Q: The target is the Fusarium ubiquinone/menaquinone biosynthesis methyltransferase UbiE.

Target sequence: MSFAPKSTTTEHFNKIADKYEAATGGATRQLAQHAISSIADLKLMTSQSKILDNACGTGIVTDIIVKLGIQPEIHAIDVAENMVNIARDRFSPHPNVHTAVMPGEELSFPDDTFTHSIVSLGIMYFTDPDKGAREIARTLHPDGVAVITDSYLFVISSKPGLY

Starting minibinder: MLKNYKKVIVTLKDGKYEVEMDGKIYILTLDEVIEFLKKKFPEITDKRLSLIRALLESGISKLILYFKKPN

Structure prediction before any mutation:
């Protein structure tokens, strides 16, 4: 167990996450920033928001949202256990952040759960993009917004029901 | 950043999709939306088309799509 004032477990895992991020030249964070901005402009993020960081990797999306200071409920998931372990330990001081090993094609959340759903640089990691899309839509609140990106395409969606 | 992207808006209206691109509006079925995107964006992969189709089939009523332009 570490003791203060040594660098926290968070600082250690932030360095690991920074190393993975540096391998992309910072593009992953820039894309995540734009993705978050795009859906926050459509639906304000508040402390009452429920946010899915789908295919979270080391947690870049979650990190950006945490740094806003609004403390929404965040679920960060990935199929890669090593990524989830990094994110879990990185965000251990943040009780509003929940991590899990989970495929985006089979989400363990109820229908109509999330106000904001984010897949940043994750389209290519779906082995079944049809199932991935259906799970995003199923778990999205009726007034919710989702953004799904890779290096080529931004997909911004809203689920207002009938109109 | 999005200046390097082509914007397409797809909105469900009266059982068909209103597709807006470059100031023009098209009224298309779902299959025609997918074919339209394939024709206009030949670099789009089948995974991306599958994702878009599944979102529209799952009750998403509005998609704003930004396709990256070639460098």
């Amino acid at each position: 167990m570490s003791f203060a004032p040594k660098s926290t477990t968070t600082e250690h895992f932030n360095k690991i996450a920074d190393k993975y991020e540096a391998a992309t030249g910072g593009a992953t964070r820039q894309l995540a920033q734009h993705a978050i901005s795009s859906i926050a402009d459509l639906k304000l993020m508040t402390s009452q928001s429920k946010i899915l960081d789908n295919a979270c990797g080391t947690g870049i999306v979650t990190d950006i949202i945490v740094k806003l200071g609004i403390q929404p409920e965040i679920h960060a998931i990935d199929v890669a256990e090593n990524m989830v372990n990094i994110a879990r330990d990185r965000f251990s001081p943040h009780p509003n952040v929940h991590t899990a090993v989970m495929p985006g094609e089979e989400l363990s959340f109820p229908d109509d759960t999330f106000t904001h759903s984010i897949v940043s640089l994750g389209i290519m990691y779906f082995t079944d993009p049809d199932k991935g899309a259906r799970e995003i839509a199923r778990t999205l609140h009726p007034d919710g917004v989702a953004v799904i990106t890779d290096s080529y395409l931004f997909v911004i969606s809203s689920k207002p029901g009938l109109y | 950043m999005l200046k390097n992207y082509k914007k397409v808006i797809v909105t469900l209206k009266d059982g068909k999709y209103e597709v807006e691109m470059d100031g023009k509006i098209y009224i298309l079925t779902l299959d025609e939306v997918i074919e339209f995107l394939k024709k206009k964006f030949p670099e789009i992969t089948d995974k991306r088309l599958s994702l878009i189709r599944a979102l529209l089939e799952s009750g998403i009523s509005k998609l704003i799509l930004y396709f990256k332009k070639p460098n």

A: Every structure and outcome here is a computational prediction, with nothing measured in a lab.

Q: The first step is Phe41Gln/Arg48Lys/Ile60Arg/Leu65Ile. Binder Phe41 grazes target Tyr152, Arg48 forms a salt bridge with target Asp150, Ile60 lies against target Ala137 and Ser157 through Lys159, and Leu65 meets target Val155. What happens to the favourability of binding?

A: It is predicted to go down. Lys48 keeps the salt bridge, but it and binder Ile44 and Phe67 lose target Tyr152. Arg60 hydrogen-bonds to target Gly144 and Ser157, which may not repay the lost packing.

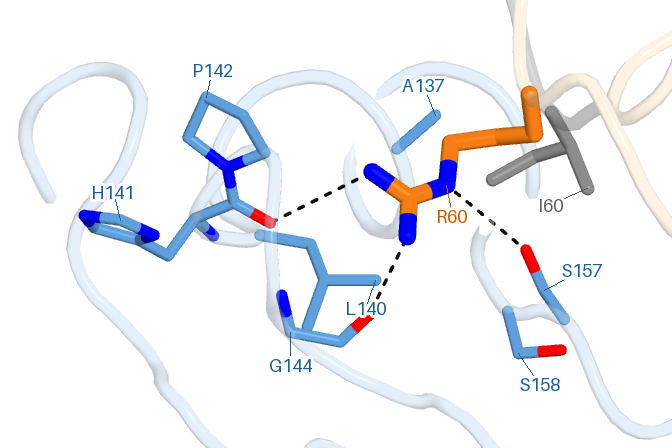
Ile60Arg near target Ala137, Gly144 and Ser157, with the old side chain gray, the new one orange and target residues blue. These views use one predicted model apiece and draw its polar contacts as dashes; the discussion ignores those that don't recur across predictions.

Q: Would Thr11Phe/Ile60Tyr/Leu65Val/Phe67Tyr bind less well than the start? Binder Thr11 has no steady contact, while Phe67 rests on target Tyr152 and Leu153.

A: Yes, it is predicted to bind less well. Tyr60 adds target Leu140 and Tyr67 keeps its partners, but the shorter Val65 only grazes target Val155. Thinner packing along this binder strand may contribute.

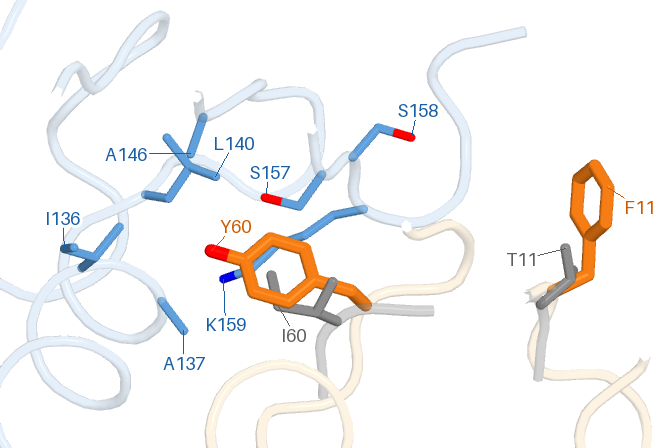
Ile60Tyr and Thr11Phe, with target Ala137, Leu140 and Ser157.

Q: Binder Ser50 skims target Pro129 and Asp130, while Ser61 and Ile64 pair with the backbone of target Ser158 and Ile156. True or false: Ser50Glu/Ser61Ala/Ile64Leu/Leu65Ala strengthens binding.

A: False; predicted binding gets much weaker. The backbone pairing survives, but Ala65 hardly reaches target Val155, and Glu50 sits near target Asp128. Lost packing and repulsion between acids are both plausible causes.

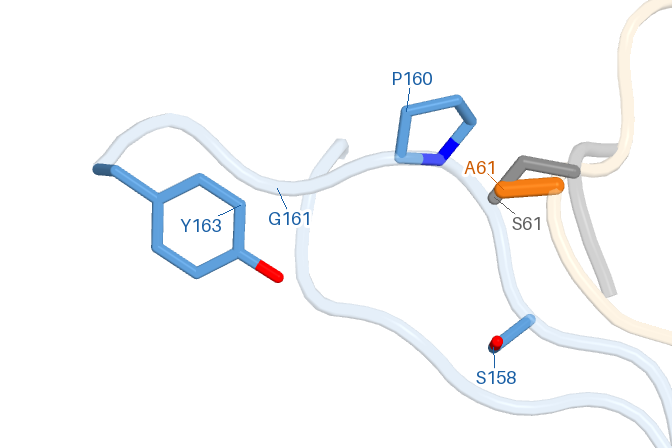
Ser61Ala beside target Ser158 and Pro160.

Q: Ile44Leu/Arg48Tyr/Ala54Tyr/Leu63Glu changes residues touching target Tyr152, Asp150, Asp130 and Ser157, respectively. Does it hold on more tightly?

A: Seemingly not; its modelled grip loosens greatly. No reliable bound arrangement emerges, so contacts cannot explain the result, although tyrosine could not replace the salt bridge of binder Arg48.

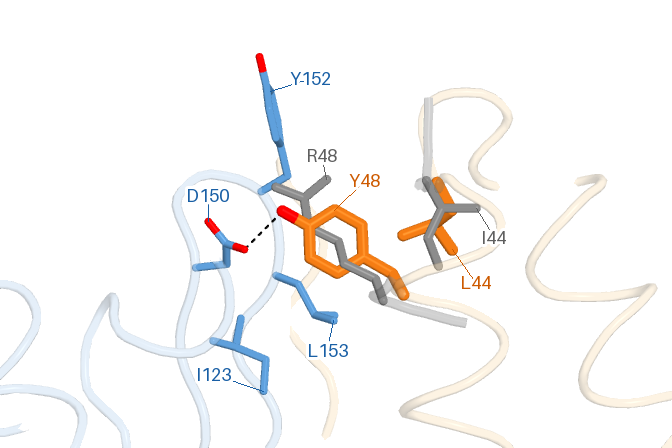
Arg48Tyr and Ile44Leu, with target Asp150, Tyr152 and Leu153.

Q: Is Ala54Glu/Lys68Arg an improvement? Ala54, in the binder's second helix, touches target Asp130, and binder Lys68 holds target Tyr152 through packing and a backbone hydrogen bond.

A: No, it is predicted to be on par, so the start remains the current lead. Arg68 keeps those contacts. Glu54 forms a salt bridge with target Arg134 as binder Glu57 loses its own, and sits near the acidic target Asp130, so the effects may cancel.

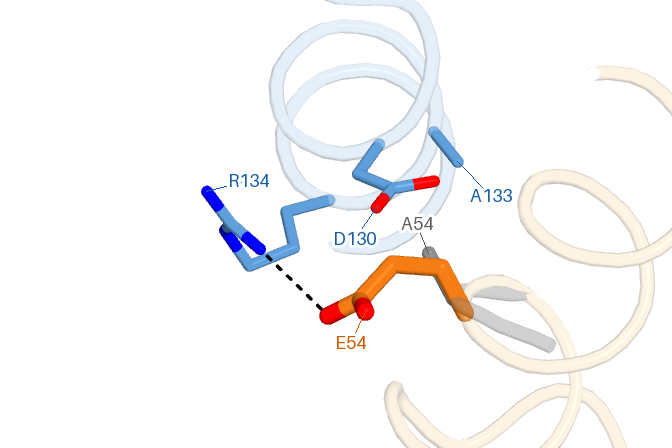
Ala54Glu beside target Asp130, Ala133 and Arg134.

Q: How does Tyr5Arg/Ala54Val affect the favourability of binding? Tyr5, on the binder's first strand, leans on target Phe154.

A: It goes up in the prediction, and this becomes the current lead. Arg5 keeps target Phe154 and hydrogen-bonds to the backbone of target Ser151 and Tyr152. Val54 extends from target Asp130 to Ala133 and Arg134, covering that helix without adding a negative charge. Either edit could be responsible.

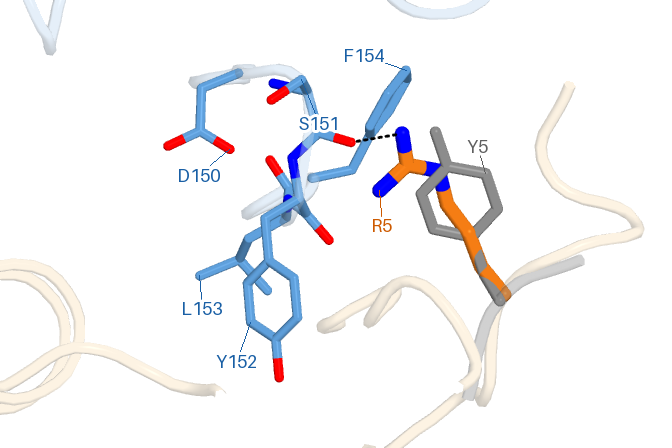
Tyr5Arg beside target Ser151, Tyr152 and Phe154.

Q: Binder Met1 touches target His34, Glu43 touches target Tyr152, Leu51 meets target Ile123 and Ala133, and Phe67 meets target Tyr152 and Leu153. Would Met1Phe/Glu43Lys/Leu51Ile/Phe67Leu bind less well than the current lead?

A: No, it is expected to bind better, and all four edits carry forward. Phe1 settles against target Leu31 and Phe154, and Ile51 against target Ile123 and Pro129. Leu67 keeps target Tyr152, which Lys43 only brushes. A better hydrophobic fit at positions 1 and 51 is plausible, though neither is isolated.

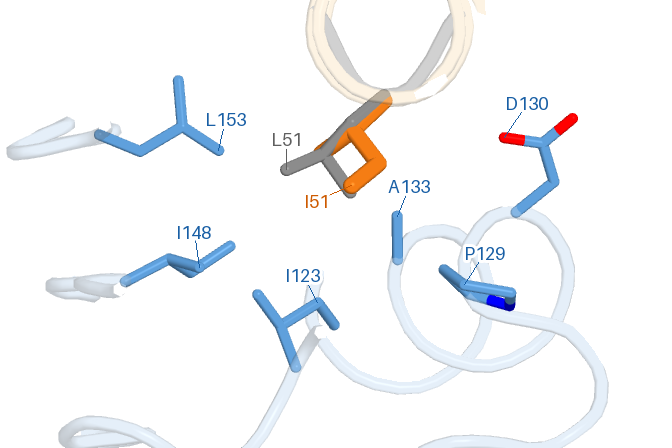
Leu51Ile among target Ile123, Pro129 and Ala133.

Q: Near binder Ile51, Leu55 rests on target Ala133 and Ile148, Ile52 grazes target Leu153, and Gly59 skims target Lys159 and Pro160. True or false: Ile51Ser/Ile52Thr/Leu55Gln/Gly59Leu strengthens binding.

A: False; computed binding is far weaker, and the binder's placement is too uncertain to read contacts. Making the helix's hydrophobic face polar probably removes the surface that suits this nonpolar target patch.

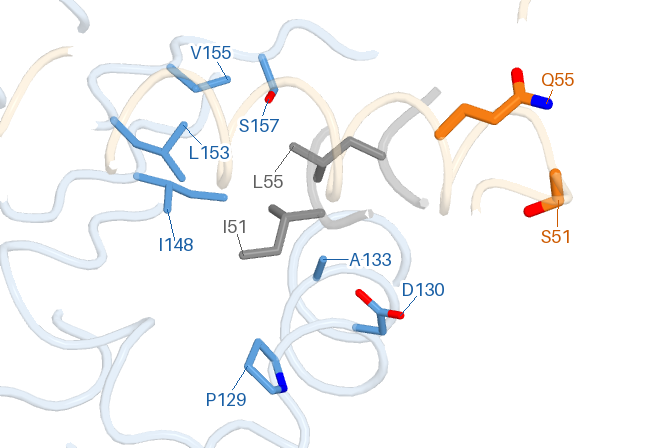
Ile51Ser and Leu55Gln laid onto the earlier design's pose, with target Pro129, Ala133 and Ile148.

Q: Does Ile51Leu/Lys68Arg hold on more tightly? Binder Ile51 touches target Ile123 and Pro129, while Lys68 now bonds to the backbone of target Ser151 and lies against Tyr152.

A: Seemingly not; its predicted grip loosens. Arg68 keeps both contacts, while Leu51 trades target Pro129 for Met124 and a backbone bond to Asp130. Since Arg68 appears in an earlier neutral step, the likelier explanation is that isoleucine's branching suits position 51.

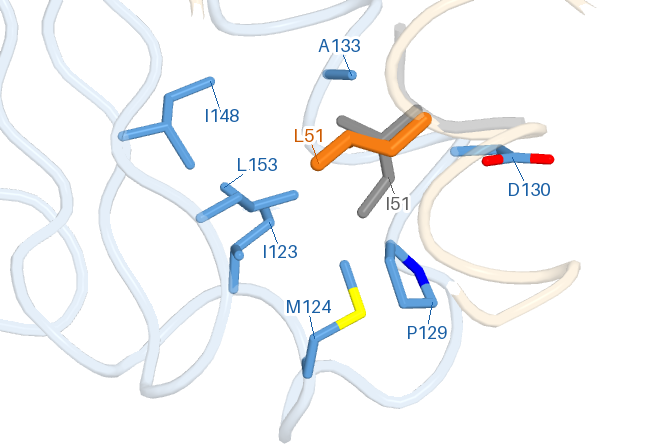
Ile51Leu among target Ile123, Met124 and Pro129.

Q: Is Ile60Met/Ser61Asp/Lys62Glu/Leu67Phe an improvement? Binder Ile60 sits by target Ala137, Ser61 and Lys62 pair with target Ser158, and Leu67 touches target Tyr152.

A: No, it is modelled as on par, and the current lead stays. Met60 adds target Leu140, and Phe67 adds target Leu153. Asp61 and Glu62 preserve the pairing, presumably because it uses their backbones rather than their side chains.

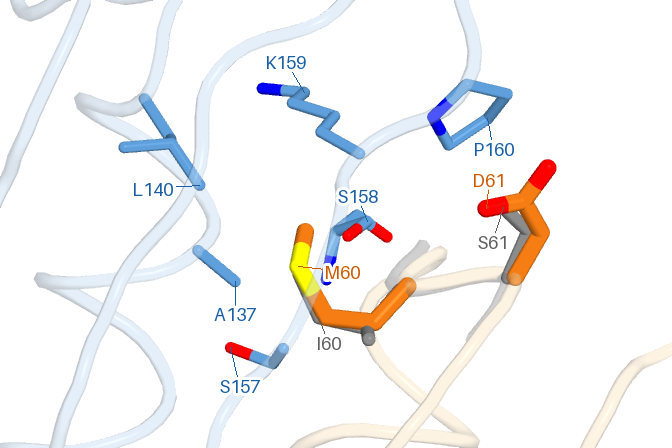
Ile60Met and Ser61Asp, with target Leu140, Ser158 and Pro160.

Q: Binder Arg48 now touches target Met124 and Asp150 through Leu153. How does Arg48Ile/Leu55Ile/Ile60Gln/Lys68Ile affect the favourability of binding?

A: It drops sharply in the prediction. The binder shifts, Ile68 has no steady contact, and the other new side chains hardly reach the target. Losing the salt bridge together with hydrophobic packing probably leaves too little to anchor it.

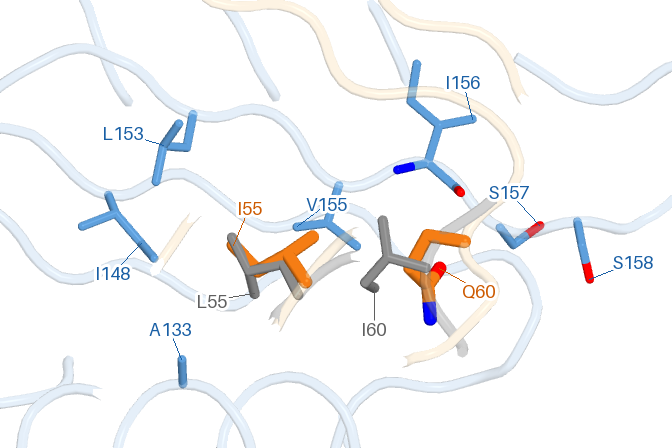
Ile60Gln and Leu55Ile, with target Ile148, Val155 and Ser157.

Q: Would Leu65Phe/Leu67Phe bind less well? These binder leucines rest on target Val155 and Tyr152, respectively.

A: Yes, far less well, as modelled. Phe65 makes only glancing contacts, Phe67 moves to target Leu153, and binder Ser61 loses its backbone pairing with target Ser158. Phe67 is tolerated in other designs, so a ring too bulky for position 65 is the likelier cause.

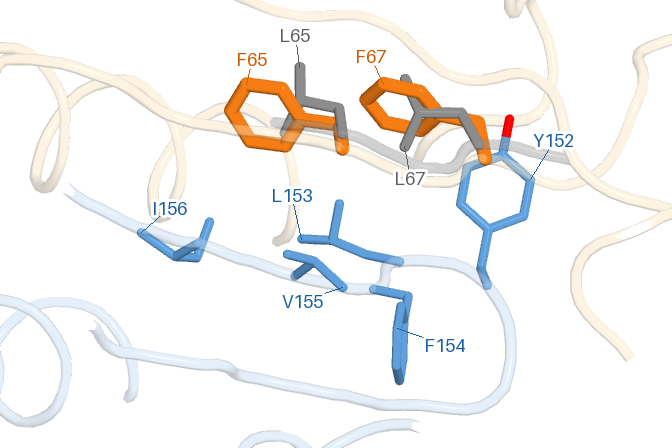
Leu65Phe and Leu67Phe along target Tyr152 through Ile156.

Q: Ile60Glu/Leu63Lys/Leu65Val/Lys68Tyr changes residues touching target Ala137, Ser157, Val155 and Tyr152, respectively. True or false: it strengthens binding.

A: False; predicted binding weakens greatly. The binder shifts, with Tyr68 against target Ser151 and the other new residues scarcely touching. Charges at positions 60 and 63 may be costly where nonpolar side chains otherwise lie against the target.

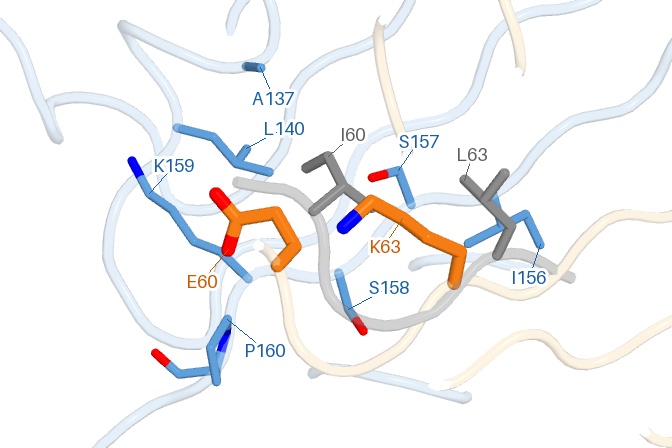
Ile60Glu and Leu63Lys, with target Ala137, Ser157 and Lys159.

Q: Does Phe1Tyr/Leu65Arg hold on more tightly? Binder Phe1 contacts target Leu31 and Phe154, and Leu65 covers target Val155.

A: Seemingly not; its computed grip is much looser. Those contacts vanish, leaving Tyr1 brushing target Ser151 and Arg65 brushing target Leu153 and Phe154. Both edits bring polar groups to hydrophobic sites, so either may be at fault.

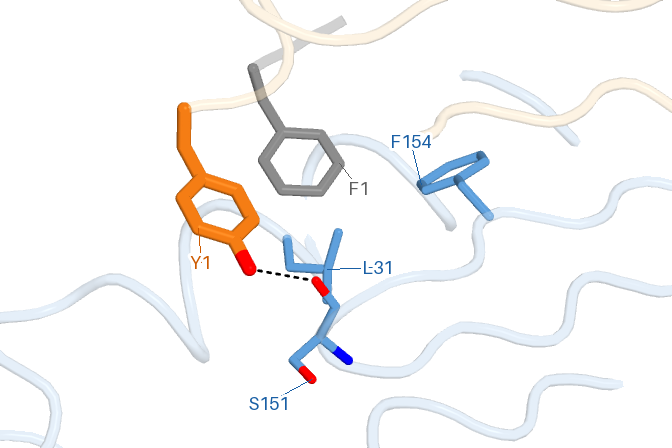
Phe1Tyr with target Leu31, Ser151 and Phe154.

Q: Is Ile44Val/Arg48Met/Leu55Ile/Leu63Gln an improvement? The old residues' target partners include Tyr152, Asp150, Ile148 and Ser157, in that order.

A: No, it is predicted to be a large step backward. Met48 touches target Asp150 but cannot pair with its charge, and the other three make only faint contact. The damage may be spread across several sites.

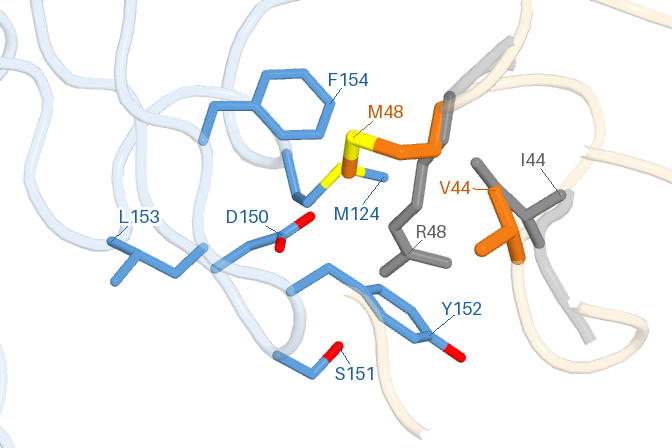
Arg48Met and Ile44Val, with target Met124, Asp150 and Tyr152.

Q: How does Arg48Gln/Ile51Leu affect the favourability of binding? It replaces the binder's partners for target Asp150 and Pro129.

A: It is computed to fall steeply. Gln48 offers target Asp150 a hydrogen bond instead of a salt bridge, and Leu51 meets target Ile123, Ala133 and Ile148. The fall exceeds that of Ile51Leu/Lys68Arg, suggesting that arginine's charge and reach matter at position 48.

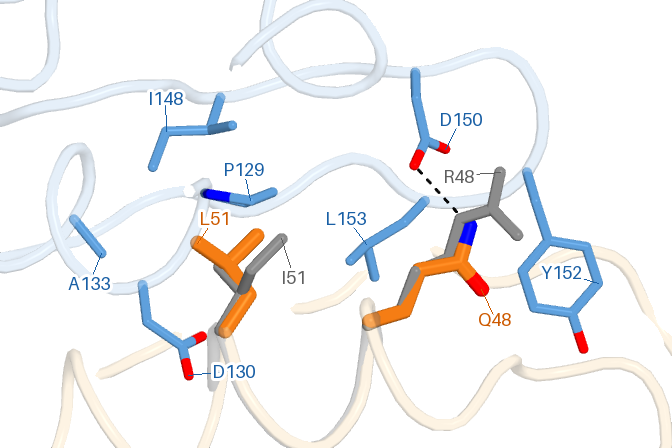
Ile51Leu and Arg48Gln, with target Pro129, Ile148 and Asp150.

Q: Would Val54Gln/Ile60Tyr/Tyr66Trp/Lys68Ser bind less well? Binder Val54 covers target Asp130, Ala133 and Arg134, while Tyr66 lies against target Phe154 and pairs with its backbone.

A: Yes, it is expected to bind far less well. Gln54 adds a hydrogen bond to target Arg134 and Tyr60 reaches target Leu140, but Trp66 loses the pairing and Ser68 loses target Ser151. Binder Phe1 also leaves target Phe154, so disruption there may outweigh the gains.

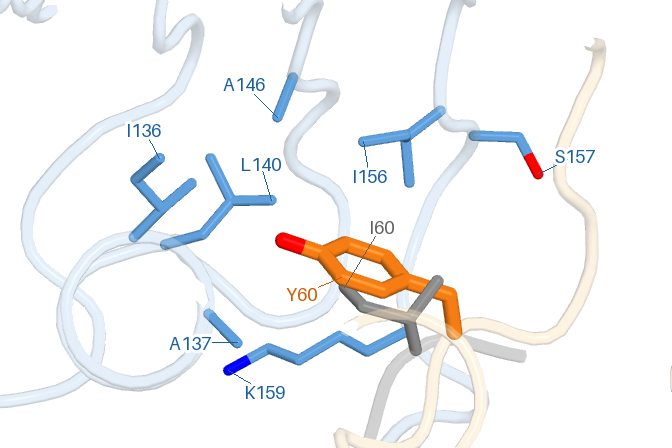
Ile60Tyr among target Ala137, Leu140 and Lys159.

Q: True or false: Leu55Ile/Tyr66Met strengthens binding. Binder Leu55 touches target Ala133 and Ile148, and Tyr66 holds target Phe154.

A: False; modelled binding gets much weaker. Met66 keeps its contacts, but Ile55 loses target Ala133, binder Phe1 loses target Phe154, and binder Ile60 loses target Ala137. Small changes in shape may unsettle the wider fit, though the contacts do not identify which edit is responsible.

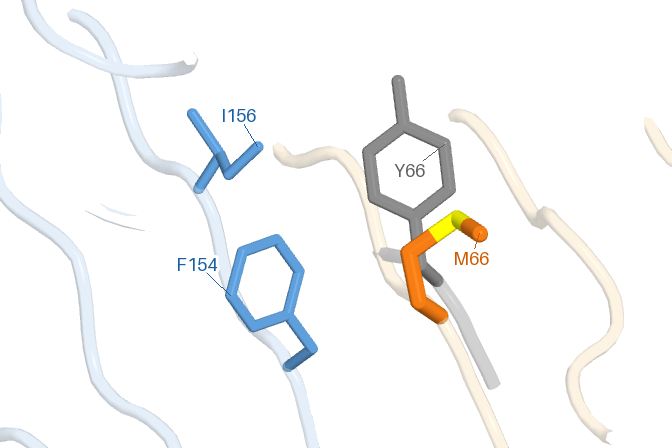
Tyr66Met beside target Phe154 and Ile156.

Q: Which design comes out best overall?

A: The current lead, carrying Met1Phe/Tyr5Arg/Glu43Lys/Leu51Ile/Ala54Val/Phe67Leu. It has a confidently modelled interface and is predicted to bind better than the start.

Final sequence: FLKNRKKVIVTLKDGKYEVEMDGKIYILTLDEVIEFLKKKFPKITDKRLSIIRVLLESGISKLILYLKKPN

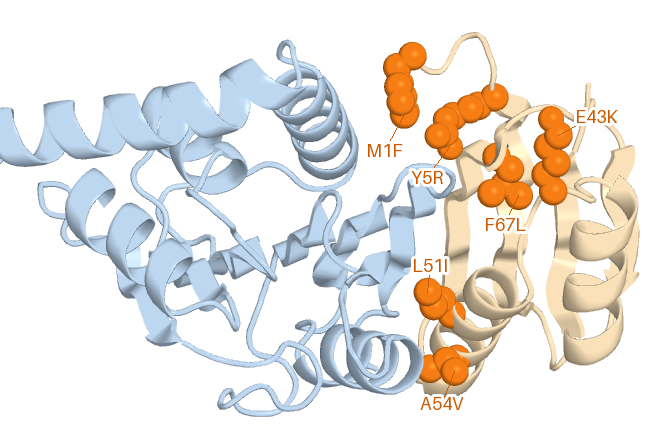
The whole final complex, with the target pale blue, the binder pale orange and side chains that differ from the start as orange spheres.

Q: What does this target want from a binder?

A: The predictions favour a binder strand paired with target Phe154, Ile156 and Ser158, beside a helix with a closely fitted hydrophobic face. On that helix, they favour Arg48 against target Asp150, Ile51 against target Ile123 and Pro129, Val54 along the target helix, and Leu55 against target Ala133 and Ile148. Along the strand and its preceding loop, they favour aliphatic side chains at 60 and 63, leucine at 65 and tyrosine at 66. Binder Phe1 adds hydrophobic cover, while Arg5 and Lys68 donate hydrogen bonds to the target loop's backbone. Positions 61 and 62 appear to tolerate acids.

The predictions argue against making the hydrophobic positions polar, and against replacing binder Arg48, Leu55 or Leu65: every variant that replaces one fares worse, even with a similar side chain. Because the edits always come in groups, these preferences for single positions remain inferences.